The target, a DUF4258 domain-containing protein from Lactobacillus iners, has this sequence: MFVKTAHAKIRQSQRNISNIDIEKALRNPIHKESIITDELGRKSQKIIGDFTTVVINPDTMEVITTYPTKKSKRQRYLKWR

The starting design is a 79-residue minibinder: MSESERLVRAAVRKVDAAFAAAGLAPPRTFRRLAESLLRVYDAGATDAELERVVENADDPDEQDAGRIILEVIREERAQ

This is the structural model for those sequences.
């Protein structure tokens, strides 16, 4: 079970992404981008799965947002495996 | 405060307002996106080049924020 922001819940529903999709991306990512810190000190990290990308706060593991992984992005990272 | 800093703040305020009106949070990268777009703009990038940068974002929220930032840049250019 993972905690989601209100924004993440809205985007998950709008984009037809299941909790299973998010779980697969977190367990078996094809790539993890660098951790970034915004001007308010809030950290985020894009965790790229085969078909679903999940943005988390790496300190808390809270899901900030989620969206489908672009085909070009998937091709890029699978090529470099 | 420089003109670029003023434009970044104006863009950030507009992105914040648009996302808040929809009940959403802007992507946490949006301030850096605004700074990056202004740097590319100040270096002489065309509108088409700036649009390409925005549309290459993988996060749809970054695309939406980027489009708002470009509107701010274009409004300031027209003055």

The site spans the target's helices (H7, I10, R11, R15, K73), strands (I36, T37, D38, R42, K43, S44, K46, I64, T65, Y67) and loops (E33, E39, K70). Every structure and every verdict on binding here comes from prediction, with nothing measured. Each mutant is compared with the parent sequence, meaning the best design up to that point, and all mutations are in the binder.

Problem: What happens with P60->Q, at the start of helix 4?

Solution: Predicted affinity decreases. The proline rests against target R15 and Y67, whereas the glutamine mutant cannot be placed reliably on the target. A flexible, polar side chain probably sacrifices both the ring's compact packing and its restraint on the backbone.

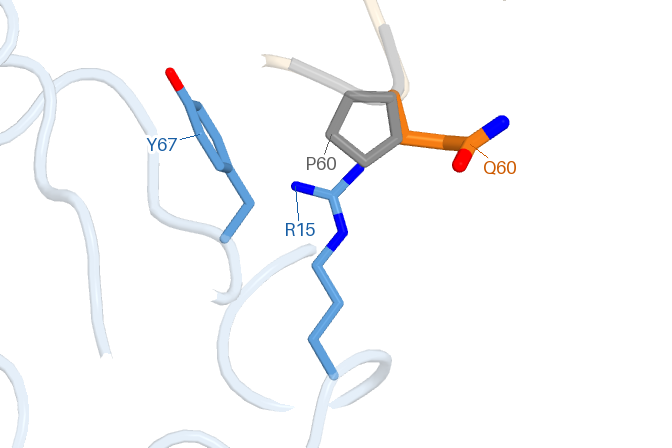
P60->Q is shown beside target R15 and Y67, with the old side chain in gray, the new one in orange and target residues in blue. Here and below, any dashes link polar atoms that lie close in one sampled model; the text counts only contacts that most of the models share.

Problem: How does an aromatic ring fare at the same position, in P60->Y?

Solution: This mutant ranks lower too, and P60 stays. Tyrosine could in principle stack against target R15 or Y67, but no dependable complex emerges. The decline with two such different replacements suggests that proline's own shape matters.

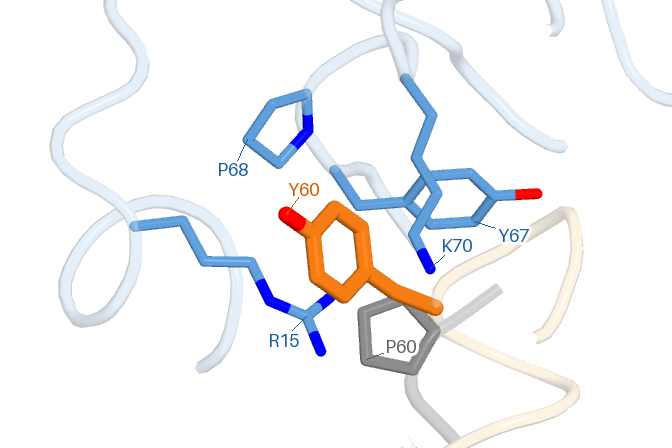
P60->Y is shown with target R15, Y67, P68 and K70.

Problem: What follows from pairing R28->K, in a loop, with D61->S, in helix 4?

Solution: Predicted binding is far weaker, and the binder's placement becomes uncertain. In the parent sequence, R28 lies against target R42 and I64 and hydrogen bonds to the target's K43 backbone. D61 hydrogen bonds to target H7 and forms salt bridges with target R11 and R15. Serine cannot form those bridges, and lysine lacks arginine's broad, flat tip, so either mutation could be responsible.

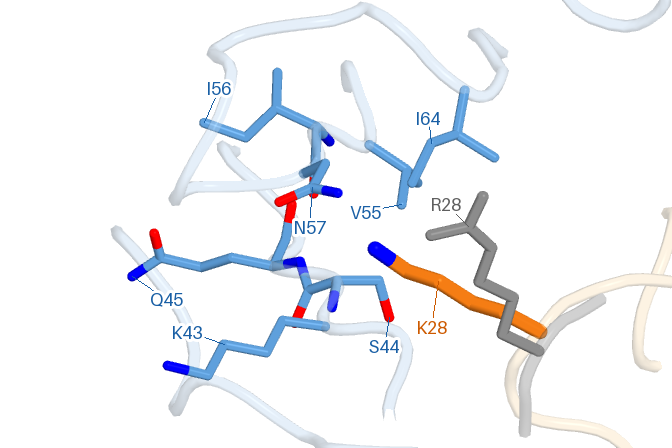
R28->K is overlaid on the parent's pose, among target residues including K43, S44 and I64.

Problem: What if a loop acid becomes hydrophobic, through D58->L?

Solution: The mutant underperforms by a wide margin in silico, with no trustworthy bound arrangement. D58 forms salt bridges with target K46 and K73, hydrogen bonds to target Y67 and touches target K70. Leucine is similar in size but can make neither the bridges nor the side-chain hydrogen bond. An acid appears to suit this lysine-rich patch, even with the target's acidic E33 nearby.

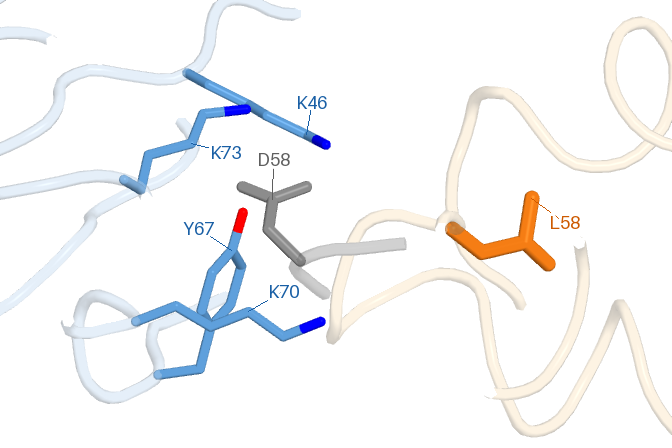
D58->L is superimposed on the parent's pose beside target K46, Y67, K70 and K73.

Problem: One residue earlier in that loop, what does A57->F do?

Solution: Predicted affinity increases, and F57 enters the parent sequence. Both alanine and phenylalanine hydrogen bond to target K70 through their backbone, so the contacts do not explain the gain. The larger side chain might help settle the loop.

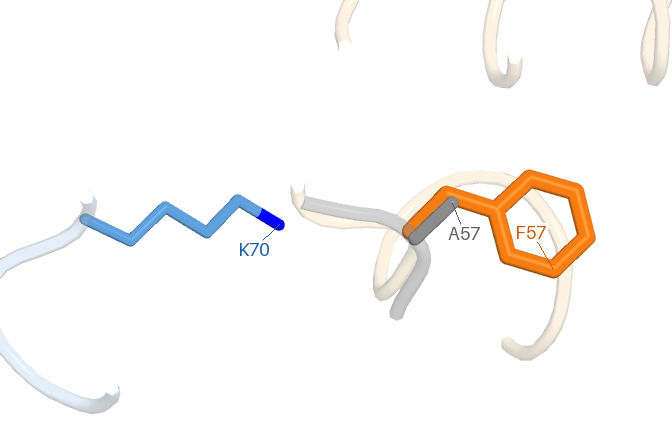
A57->F appears next to target K70.

Problem: Where does S36->K, in helix 2, land in the ranking?

Solution: It ranks higher and is carried forward. Neither the serine nor the lysine keeps a steady contact with the target. Lysine generally favors a helix more than serine does, so an effect on the binder's own fold is one possibility.

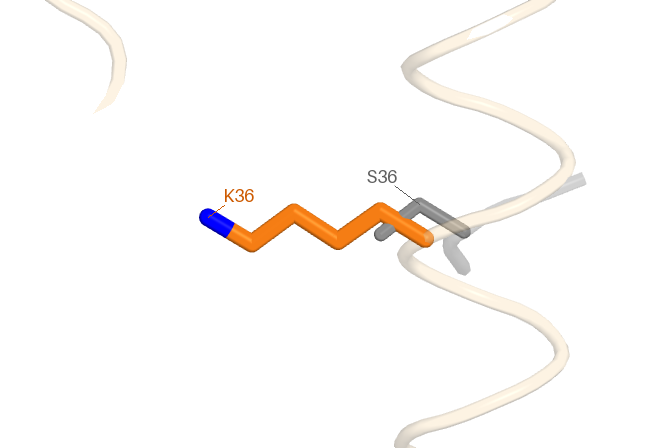
S36->K is shown with no target residue near enough to draw.

Problem: What comes of two loop mutations together, L24->N and R28->W?

Solution: Predicted binding is weaker, so neither is kept. L24 packs against target H7 and I10, while N24 instead hydrogen bonds to target R11. W28 still touches target I64 but loses the arginine's contacts with target R42, S44 and the K43 backbone. Elsewhere, binder P27 takes over from A25 in packing against target H7, and binder D59 gains a salt bridge to target R15. The new contacts apparently fail to repay the losses, though the cost cannot be divided between the mutations.

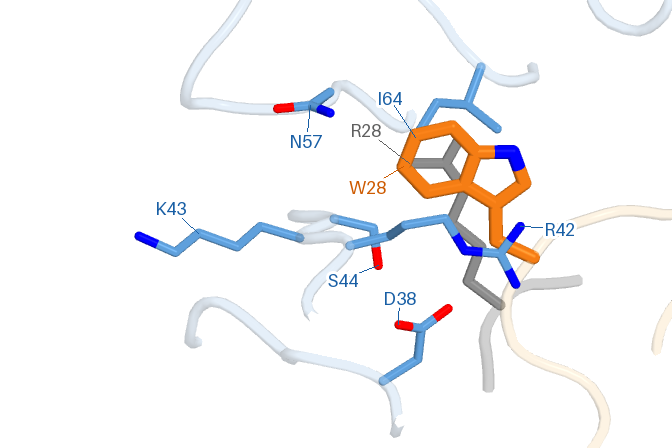
R28->W is drawn with target D38, R42, K43, S44, N57 and I64.

Problem: How does the design respond to L7->I with D16->R, both in helix 1?

Solution: The mutant outperforms the parent sequence in silico and replaces it. Binder position 7 has no lasting target contact before or after. D16 has none either, but R16 forms a salt bridge with target E39, while binder N56 loses a backbone hydrogen bond to target K70. A long, positive side chain reaching an acidic loop residue plausibly explains the gain, although R16 is not tested alone.

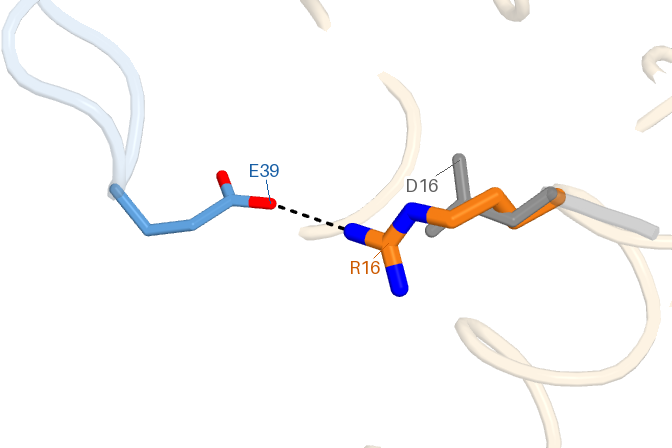
D16->R is shown with target E39.

Problem: What is the effect of R32->L in helix 2 combined with E62->K in helix 4?

Solution: Predicted affinity decreases sharply, and the docking is no longer reliable. R32 leans on target I36 and hydrogen bonds to the backbone of target T37, a bond that leucine's side chain cannot make. E62 pairs with target K46, where a lysine would turn attraction into repulsion. Either change, or both, could account for the drop.

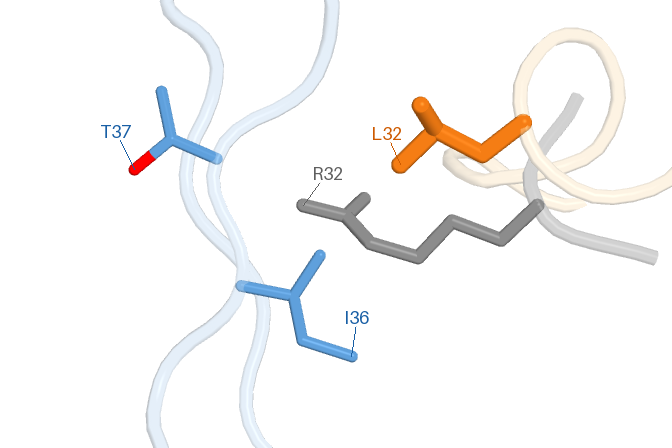
R32->L appears beside target I36 and T37.

Problem: Suppose the loop mutation D59->F accompanies E62->Q. What then?

Solution: The mutant ranks far lower and has no well-defined position on the target. D59 forms a salt bridge with target R15 and lies against target Y67, while E62 bridges to target K46. Removing two negative charges that face basic residues is the likely cost, with each one's share unknown.

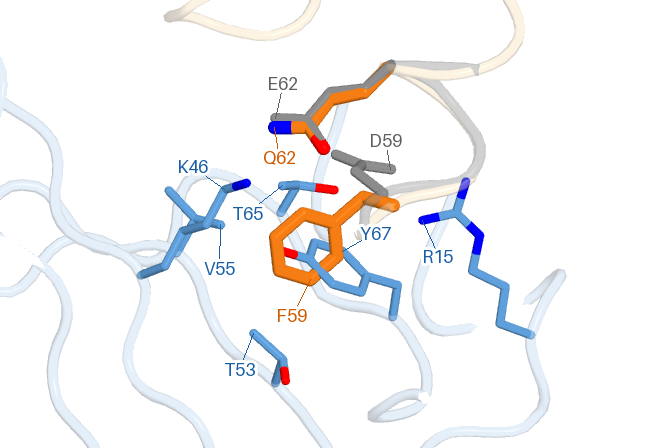
D59->F and E62->Q are laid over the parent's pose, near target residues including R15, K46 and Y67.

Problem: What does a charge reversal, R28->E, do by itself?

Solution: Predicted binding is much weaker. R28 sits close to the positive target R42, so an acid might seem a natural partner. Yet the arginine also packs against target R42, S44 and I64, and the glutamate mutant yields no convincing complex. That fit may matter more than the like charges, and the target's acidic D38 could also disfavor glutamate.

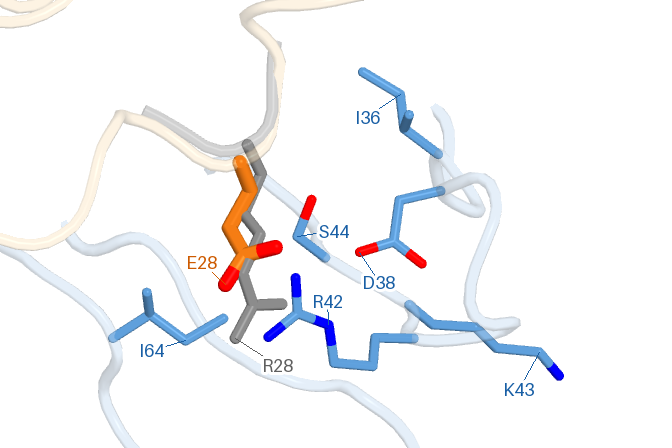
R28->E is shown among target I36, D38, R42, K43, S44 and I64.

Problem: How do F57->E and D59->W fare together in the loop before helix 4?

Solution: They underperform heavily in silico, leaving the binding geometry unresolved. Glutamate could in principle keep the backbone bond from F57 to target K70, but it may forfeit whatever the ring contributes. Tryptophan cannot reproduce the salt bridge from D59 to target R15 and may crowd target Y67. These effects cannot be separated here.

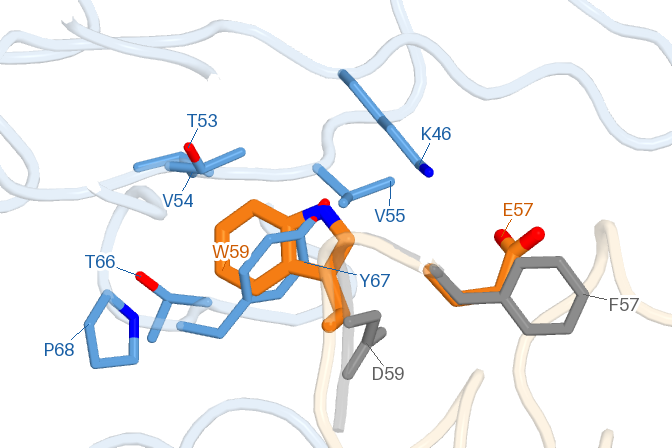
D59->W and F57->E are overlaid on the parent's pose, with target residues including K46, V55 and Y67.

Problem: What about the shorter acid at position 28, R28->D?

Solution: Predicted affinity again decreases steeply, and no reliable placement is found. Aspartate carries glutamate's charge with even less reach toward target R42, S44 and I64, the surface that arginine covers. The result supports the inference that an opposite charge cannot substitute for that packing.

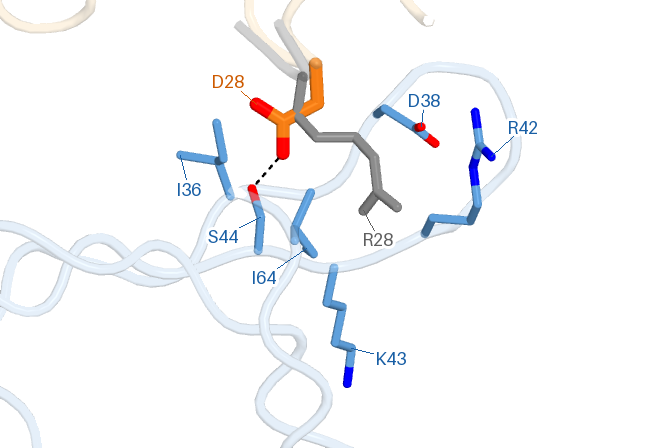
R28->D is drawn with target I36, D38, R42, K43, S44 and I64.

Problem: And if that position is uncharged and aliphatic, as in R28->L?

Solution: The mutant ranks far lower, so R28 remains. Leucine still touches target R42 but no longer meets target S44 or I64. Binder D58 gains packing against target K46 and K70, while binder L24 loses its contact with target R11. Since a neutral residue also fares poorly, arginine's length and polar tip seem to matter, beyond simply avoiding a negative charge.

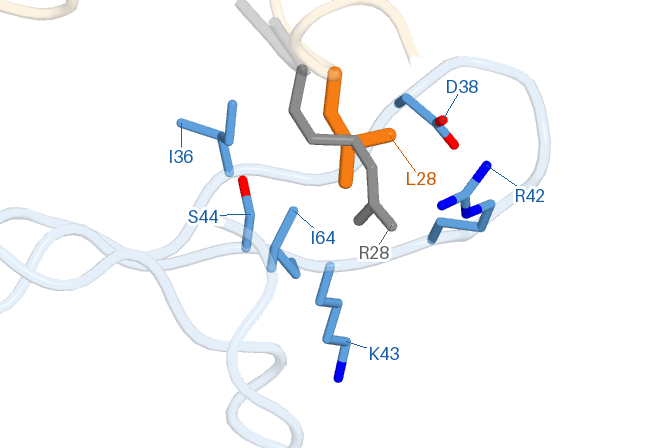
R28->L appears amid target I36, D38, R42, K43, S44 and I64.

Problem: What results when E55->Y, in helix 3, joins D59->F?

Solution: Predicted binding is far weaker, with no credible bound structure. E55 engages target K70 through its backbone, which tyrosine could also do, whereas F59 gives up the charge that pairs with target R15. Every mutant with an aromatic residue in place of D59 drops sharply. This points toward the aspartate, but each carries a second mutation, so the case is unproven.

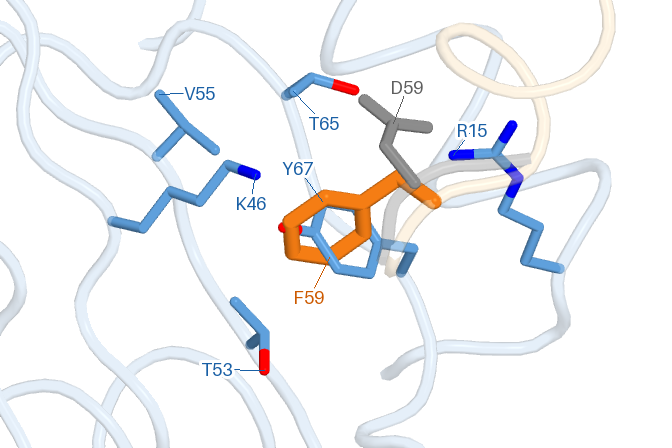
D59->F is superimposed on the parent's pose, near target residues including R15, T65 and Y67.

Problem: What does trimming a helix 1 side chain with I7->V change?

Solution: Predicted affinity is about the same, and the parent sequence keeps I7. Neither residue makes a persistent contact with the target, and the binder appears to tolerate either of these branched, hydrophobic side chains.

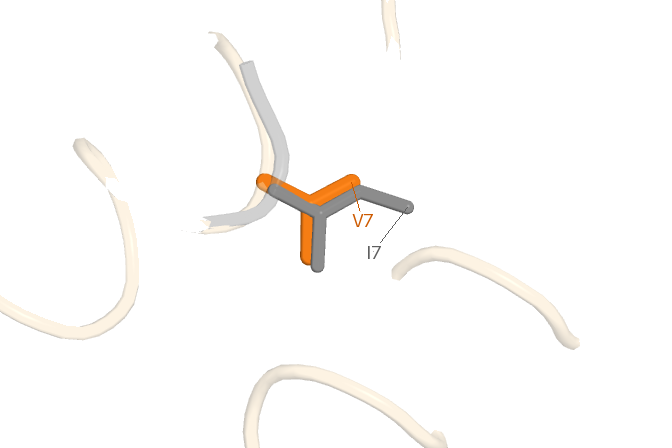
I7->V is shown without target residues, as none lies close enough.

The best design carries L7->I, D16->R, S36->K and A57->F, and it ranks far higher than the start in silico: MSESERIVRAAVRKVRAAFAAAGLAPPRTFRRLAEKLLRVYDAGATDAELERVVENFDDPDEQDAGRIILEVIREERAQ

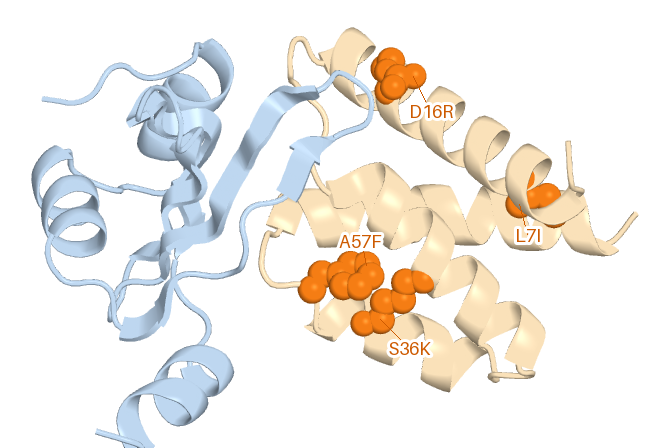
The whole final complex shows the target in pale blue and the binder in pale orange, with side chains that differ from the start as orange spheres.

Against this target, the predictions favor an acidic binder segment facing the site's basic residues. Binder D58 pairs with target K46 and K73, D59 with target R15, D61 with target R11 and R15, and E62 with target K46. Among these acids, only D58 is tested alone. Within the segment, a compact P60 fits against target R15 and Y67, and just before it the backbones of binder E55 and F57 hold target K70.

Elsewhere, the predictions favor arginine at binder position 28, lying across target R42, S44 and I64 despite the neighboring positive charge. The modelled interface also uses a hydrophobic L24 and the A25 backbone at target H7, R32 at target I36 and T37, and R16 at target E39. Phenylalanine at binder position 57 and lysine at 36 are favored without adding target contacts of their own. The changes to avoid, by these predictions, are neutralizing or reversing the acids of that segment, replacing P60, and exchanging R28 for an acid or a shorter hydrophobic side chain.